# Fitting a nanobody to an aspartate-rich Crinkler domain

Aspartate is the signature residue of this site. Its short, negatively charged side chain recurs across two loops and an adjoining helix of our target, a Crinkler effector N-terminal domain-containing protein from the fungal family Glomeraceae.

The target sequence: MSNIAPTGALWCIIRENRSIFKITIGADNDLIDLRNVIKNVKPNYFANVDADELILWRTNVASNILRNKETAIEPYLNEKLEDPADTVGNTFQNVVGNNIRVIVGVPVTDFS

The starting nanobody, our binder: EVQLVESGGGLVQAGGSLRLSCAASGFTLSSSSVTWYRQAPGKEREWVAAIAFNGRLFYADSVKGRFTISRDNSKNTVYLQMNSLKPEDTAVYYCNVNGRIAPNIFEKYWGQGTQVTVSS

Modelled complex:
């Protein structure tokens, strides 16, 4: 059985509270697997949100830009990841350094 | 040149069946993921069925049990078998291919779409 090398670290930010965290995931994992890994790294924050309810956007932005909560995040929400058959390797290319690559949100109606 | 051609759409009565095809040229579908999307007038485009490069299958809840996606690598073609069609399935259907075109270069390709109309 051939081994698939991991993609390495993907840096994520939670849209609602700007919490930044790192995950490790393989290049052949699909975006459903990505949602599950994200939920498992932040199980308390996402306790009442199923992994398949997570909203994901692709980005590539220096973390210090989004760490500043006075920076609006909405301009970075332009590449929603909806296709379940996409893979991490097809979606995230040239993953080096610590730029934020994934923005994670929850459905708004869950908290109203 | 990379091309995707959807075919097989048409007018069908509710309860009927259609088989859509997405034929690729200029690259090999066996190393790609293929997703069928549909868009009805005035609505956002939505995915309905997908087949990953490793053969993993995905279906939206609205089509589970009625639609079947499959791939024929010898014809470089992906099919969407649509059974038990409902008027709500009326839409333009698009195939979307996420293909590797060079080492570390991936692109998404869209076809022109094929109309499916389901009359009651």

Every structure and every effect on binding described here comes from computer prediction rather than measurement. A script chooses the substitutions, always in the binder, and each mutant is compared with the parent sequence, the best design up to that point. Residues are numbered sequentially along each chain, without an antibody numbering scheme.

## 1. Does Thr35Leu + Ala52Asn + Phe106Asn improve or worsen binding?

It greatly worsens predicted binding, and the mutant has no reliable placement on the target. In the parent, Thr35 in CDR1 hydrogen-bonds to the target's Asp83, Ala52 in CDR2 grazes its Ala85, and Phe106 in CDR3 rests against its Gly89 and Asn90. Losing a hydroxyl and an aromatic ring could both hurt, but their effects cannot be separated.

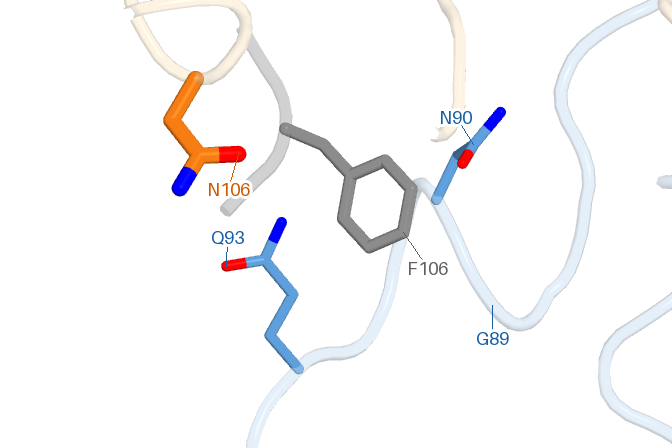
Phe106Asn laid onto the parent's pose near target Gly89, Asn90 and Gln93, with the old side chain gray, the new one orange and target residues blue. Only one of the repeated predictions is pictured each time, with dashes for its possible hydrogen bonds; only those that persist from model to model count as bonds in the text.

## 2. Does the Thr35Asp + Asn104Thr + Ile105Asp variant enhance binding?

No, predicted binding falls sharply, leaving no trustworthy pose. The binder's CDR3 residues Asn104 and Ile105 have no steady contacts to lose. Asp35, however, would put a carboxylate beside the target's Asp83, so repulsion is a plausible contributor.

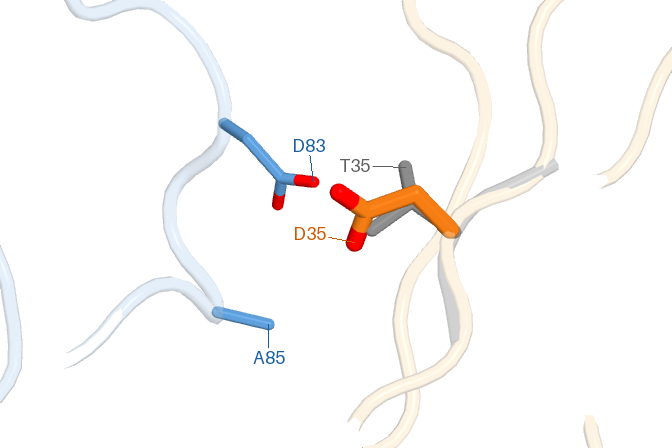
Thr35Asp laid onto the parent's pose, with target Asp83 and Ala85.

## 3. Does Arg56Leu leave the binder binding better or worse than its parent?

Far worse, by prediction. The parent's Arg56, in CDR2, forms salt bridges with the target's Asp30 and Asp33, which uncharged leucine cannot do. This substitution alone leaves the model unable to place the binder reliably, suggesting that the charge pairing is an anchor.

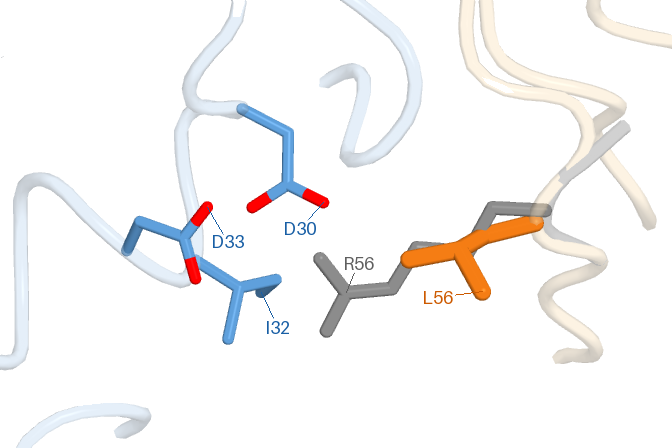
Arg56Leu laid onto the parent's pose, with target Asp30, Ile32 and Asp33.

## 4. What does Ala52Glu + Phe53Asn + Asn98Tyr do to complex formation?

Complex formation is predicted to be strongly disfavored, and no convincing pose emerges. The parent's Phe53, in CDR2, lies against the target's Asp28, and its Asn98, in CDR3, against Asn90. Reshaping both contacts could be costly, as could bringing Glu52 to an acidic surface.

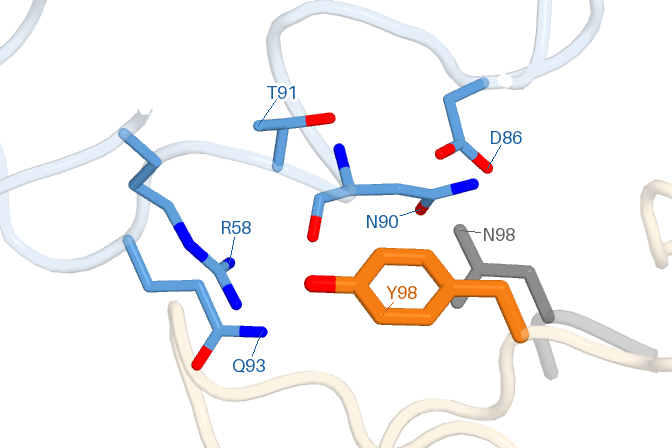
Asn98Tyr laid onto the parent's pose, with target Arg58, Asp86, Asn90, Thr91 and Gln93.

## 5. Does Ala50Leu + Asn96Gln + Lys108Pro leave affinity intact?

No, predicted affinity drops steeply, and the binding geometry becomes uncertain. Proline cannot replace the salt bridge from CDR3's Lys108 to the target's Asp86. The binder's Ala50 and Asn96 both brush the target's Asp83, so enlarging them may also cause crowding.

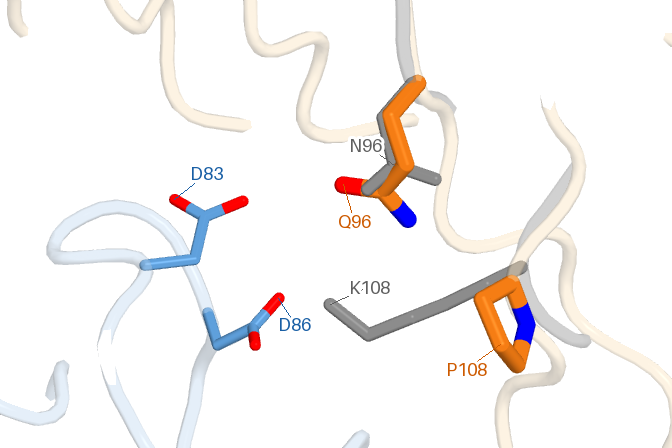
Lys108Pro and Asn96Gln laid onto the parent's pose, with target Asp83 and Asp86.

## 6. Does Phe58Tyr improve or worsen binding?

It improves predicted binding. This CDR2 ring keeps its contacts with the target's Ile32, Pro84 and Ala85, a nonpolar patch among the acids, and now also touches and hydrogen-bonds to Asp30. The added hydroxyl probably explains the gain, serving a carboxylate without sacrificing packing. This mutant becomes the parent sequence.

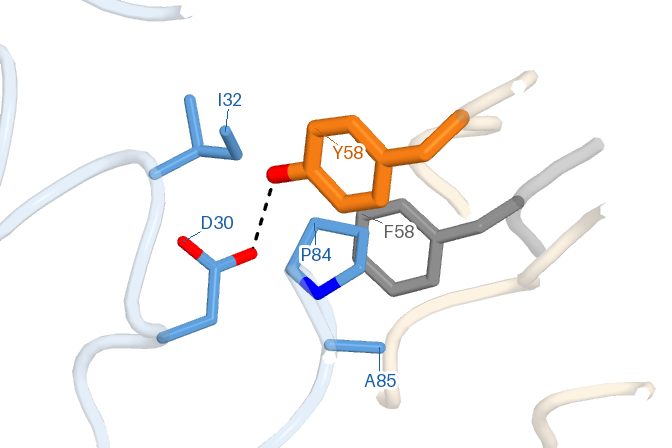
Phe58Tyr with target Asp30, Ile32, Pro84 and Ala85.

## 7. Does the Ala52Ser + Phe53Leu + Asn104Gly variant enhance binding?

Yes, it greatly enhances predicted binding. Ser52 sits snugly against the target's Asp30 and Ala85, which alanine only grazed. Leu53 keeps phenylalanine's contact with the target's Asp28 and adds Thr87. Gly104 lightly touches the target's Ala27, Asp28 and Gly89, where asparagine had no steady partner.

Compact side chains may let the loops settle closer, though no substitution can take individual credit. All three join Tyr58 in the new parent sequence.

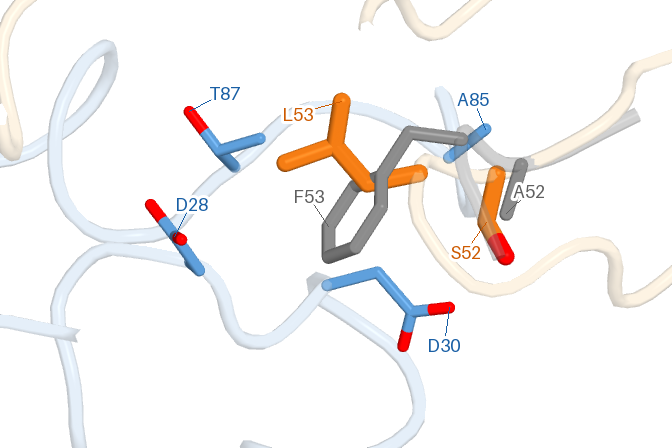
Phe53Leu and Ala52Ser with target Asp28, Asp30, Ala85 and Thr87.

## 8. Does Asn54Glu + Tyr58Phe + Phe106Leu leave binding better or worse?

Much worse in the model, which finds no dependable pose. The binder loses Tyr58's hydrogen bond to the target's Asp30, along with the Phe106 ring that now spans the target's Asp28, Thr87, Gly89 and Asn90. Glu54 also adds negative charge at a CDR2 position that had no steady contact. Any of these could contribute.

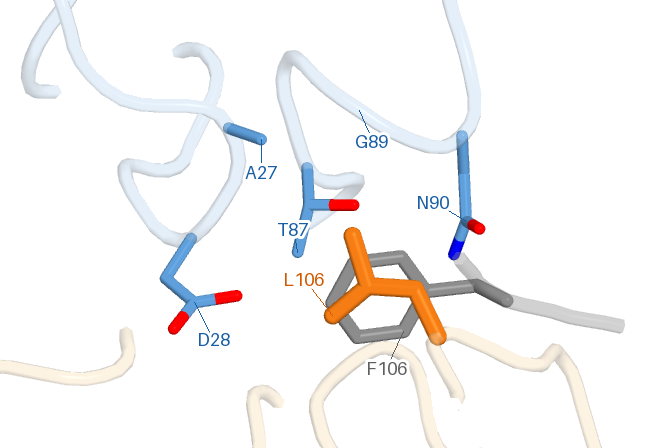
Phe106Leu with target Ala27, Asp28, Thr87, Gly89 and Asn90.

## 9. How does Ser33Gly + Thr35Ser + Arg100Asn affect complex formation?

It is predicted to be heavily disfavored. In CDR1, Gly33 loses serine's hydrogen bond to the backbone of the target's Ala85, while Ser35 preserves the bond to Asp83. In CDR3, Asn100 merely brushes the target's Asp28, with which arginine formed a salt bridge. The binder's Ser52 and Leu53 lose some packing too, and new contacts from its Trp47 and Asn98 apparently do not compensate.

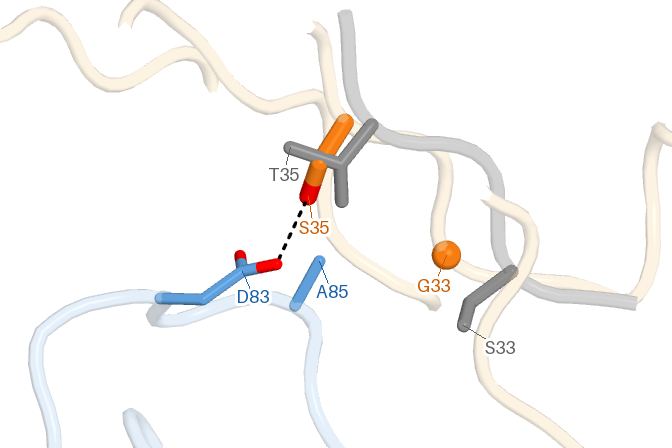
Thr35Ser and Ser33Gly with target Asp83 and Ala85.

## 10. Is affinity intact after Ser33Lys + Arg56Lys + Gly104Thr?

No, predicted affinity drops. Lys33 gains salt bridges to the target's Asp83 and Asp86, and Lys56 keeps those to Asp30 and Asp33. However, the backbone hydrogen bond to the target's Ala85 disappears, as do Gly104's light contacts. Extra charge pairs do not guarantee a gain, perhaps because close fit matters too.

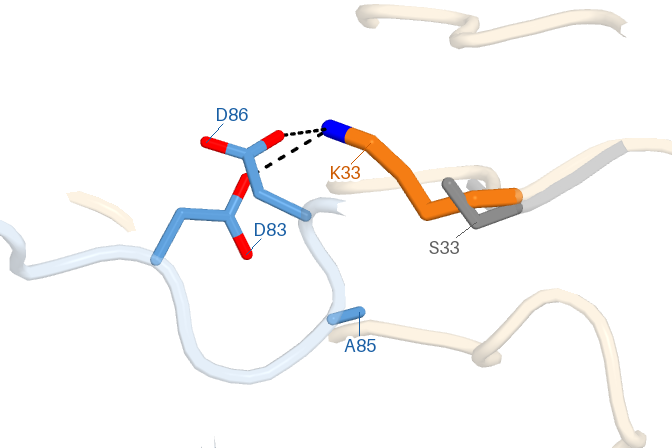
Ser33Lys with target Asp83, Ala85 and Asp86.

## 11. Does Arg100Ser improve or worsen binding?

It worsens predicted binding. Short, neutral serine makes no steady target contact, so the lost salt bridge to the target's Asp28 is the likely cause.

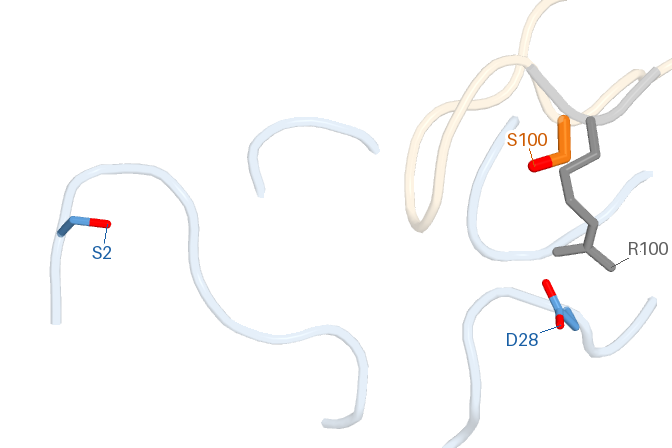
Arg100Ser with target Ser2 and Asp28.

## 12. Does the Arg100Asn variant enhance binding?

No, it reduces predicted binding. Asparagine also fails to hold the target's Asp28. Nearby, the binder's Asn98 loses its contacts with the target's Thr87 and Asn90, and Phe106 parts from Asp28. Arginine's salt bridge may therefore help steady the rest of CDR3.

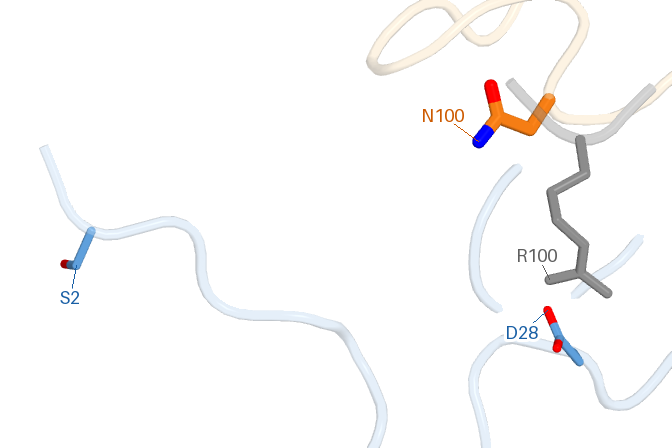
Arg100Asn with target Ser2 and Asp28.

## 13. Is binding better or worse with Ser52Lys + Leu53Glu + Phe106Asn?

It is predicted to be far worse, with no credible pose. Lysine may be too long for Ser52's place against the target's Asp30 and Ala85. Glu53 would face a like charge in the target's Asp28, and Asn106 gives up phenylalanine's broad surface. Their shares of the loss are unknown.

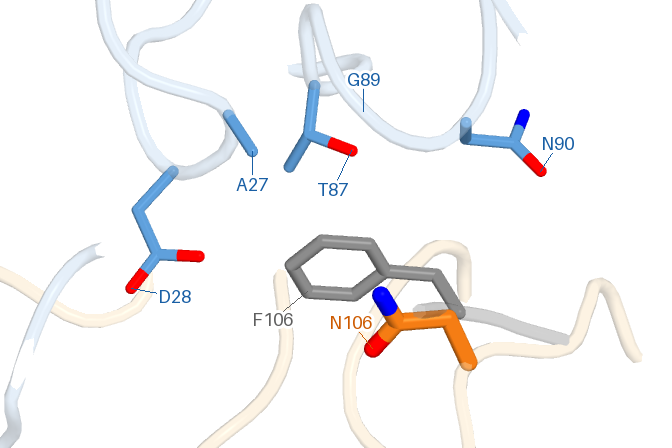
Phe106Asn laid onto the parent's pose, with target Ala27, Asp28, Thr87, Gly89 and Asn90.

## 14. What does Asn54Lys do to complex formation?

It is predicted to leave complex formation essentially unaffected. Lysine forms a salt bridge to the target's Asp33, where asparagine had no steady contact. The binder's Arg56 already pairs with that aspartate, so a second partner may add little. The parent keeps Asn54.

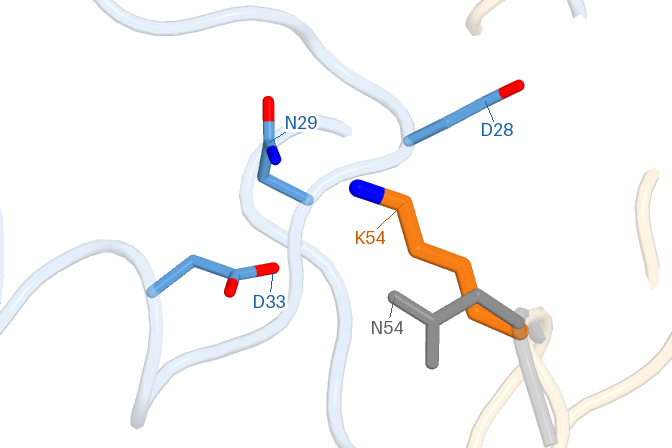
Asn54Lys with target Asp28, Asn29 and Asp33.

## 15. Does Ser33Thr leave affinity intact?

No, predicted affinity drops sharply. Threonine still touches the target's Ala85 but loses the hydrogen bond to its backbone. The binder's Trp47 and Leu53 also lose packing against the target's Glu82 and Thr87, respectively. The extra methyl group may keep the hydroxyl from lining up. Glycine and lysine lacked this bond too, consistent with a specific preference for serine.

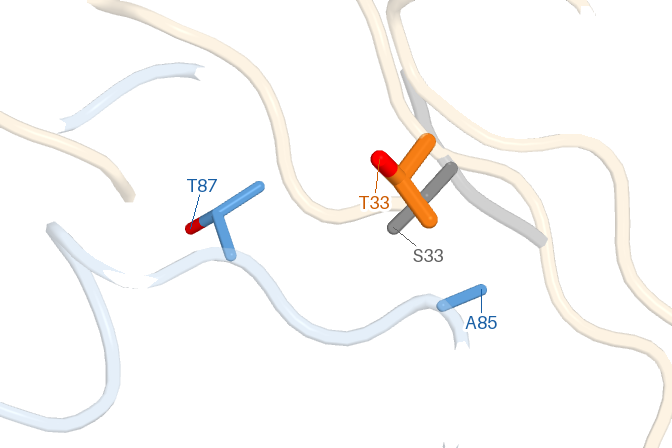
Ser33Thr with target Ala85 and Thr87.

## 16. Does Ile105Val improve or worsen binding?

Neither, as the prediction looks neutral. This CDR3 position makes no steady target contact with either side chain, so trimming one carbon presumably changes little. Ile105 stays in the parent.

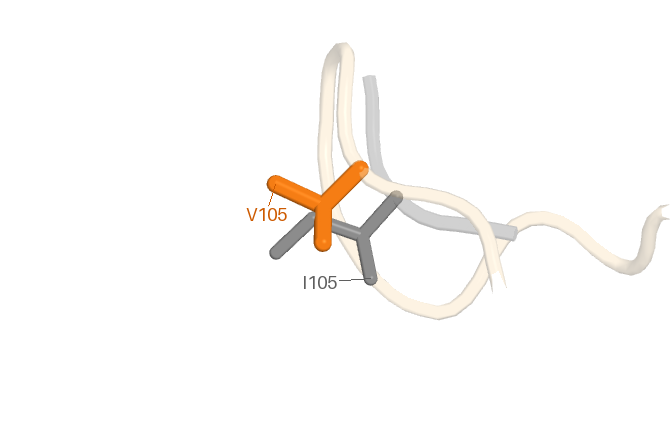
Ile105Val, with no target residue close enough to be drawn.

## 17. Does the Ala50Ile + Ile51Phe + Arg100Lys variant enhance binding?

No, predicted binding is reduced. Lys100 retains the salt bridge to the target's Asp28. In CDR2, Ile50 trades alanine's faint contacts for packing against the target's Ile32 and Pro84, while Phe51 loses a light touch on Ala85.

The pose shifts, possibly because of the added bulk. The binder's Asn98 and Phe106 gain hydrogen bonds, but Ser33 and Thr35 lose theirs, and its Asp61 approaches the target's like-charged Asp52.

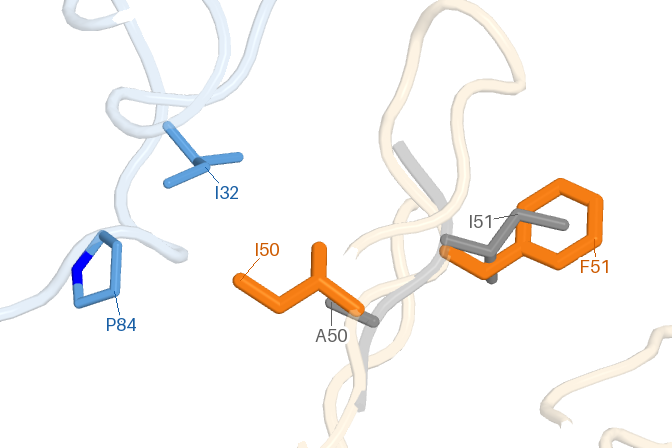
Ala50Ile and Ile51Phe, with the old binder laid onto the new pose beside target Ile32 and Pro84.

## 18. Does Ser52Asn + Tyr58Trp + Asn98Thr leave binding better or worse?

Worse, according to the prediction. Trp58 covers the same target residues as tyrosine but loses the hydrogen bond to Asp30, although Asn52 now forms one in place of serine's packing there. Thr98 keeps asparagine's bond to the target's Asp86 but loses the one to Thr87. The placement of hydrogen bonds may matter, but the contacts do not single out a cause.

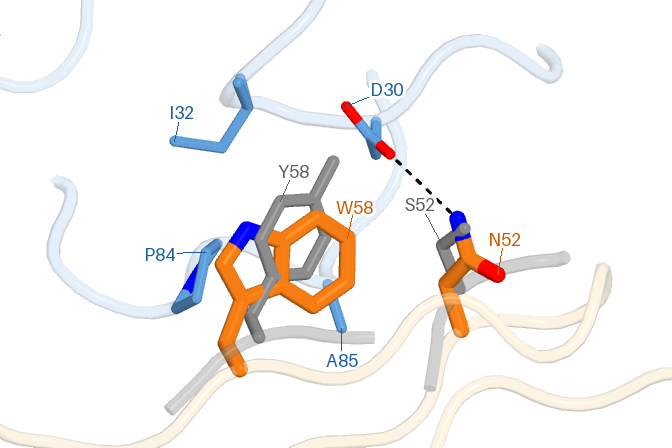
Tyr58Trp and Ser52Asn with target Asp30, Ile32, Pro84 and Ala85.

## What this target wants from a binder

The best design overall is mutant 7, which differs from the start by Ala52Ser + Phe53Leu + Phe58Tyr + Asn104Gly. Its predicted binding is far better than the starting nanobody's, though the modelled interface is only moderately confident.

Its sequence: EVQLVESGGGLVQAGGSLRLSCAASGFTLSSSSVTWYRQAPGKEREWVAAISLNGRLYYADSVKGRFTISRDNSKNTVYLQMNSLKPEDTAVYYCNVNGRIAPGIFEKYWGQGTQVTVSS

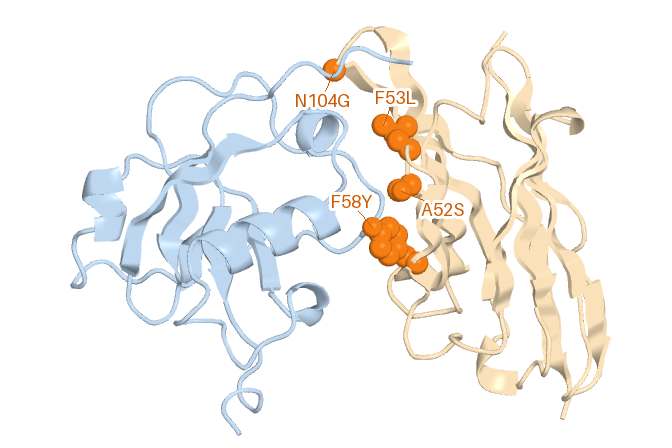
The final complex, with the target pale blue, the binder pale orange and the side chains that differ from the start as orange spheres.

The predictions favor long, positive side chains in particular places: Arg56 facing the target's Asp30 and Asp33, and Arg100 facing Asp28. Lysine keeps those salt bridges, but appears only in combinations that fare worse. The binder's Lys108 pairs with the target's Asp86, though it is never tested alone.

They also favor well-placed hydrogen bond donors. The clearest are Ser33, for the backbone of the target's Ala85, and Tyr58, whose hydroxyl reaches the target's Asp30 while its ring covers Ile32, Pro84 and Ala85. In the final model, Thr35 and framework Tyr37 bond to the target's Asp83, and Asn98 to its Asp86 and Thr87.

Around these, the favored design has compact Ser52 and Gly104, aliphatic Leu53, and aromatic rings at Phe106, over the target's Gly89 and Asn90, and framework Trp47, against its Glu82 and Pro84. Support for these comes from combined substitutions or modelled contacts alone.

The predictions argue against neutralizing the binder's Arg56 or Arg100, or replacing its Ser33 even with threonine. More tentatively, they discourage new acidic side chains and added bulk at binder positions 50 to 52. An extra salt bridge is not enough by itself, and the favored changes extend contact while preserving the existing anchors.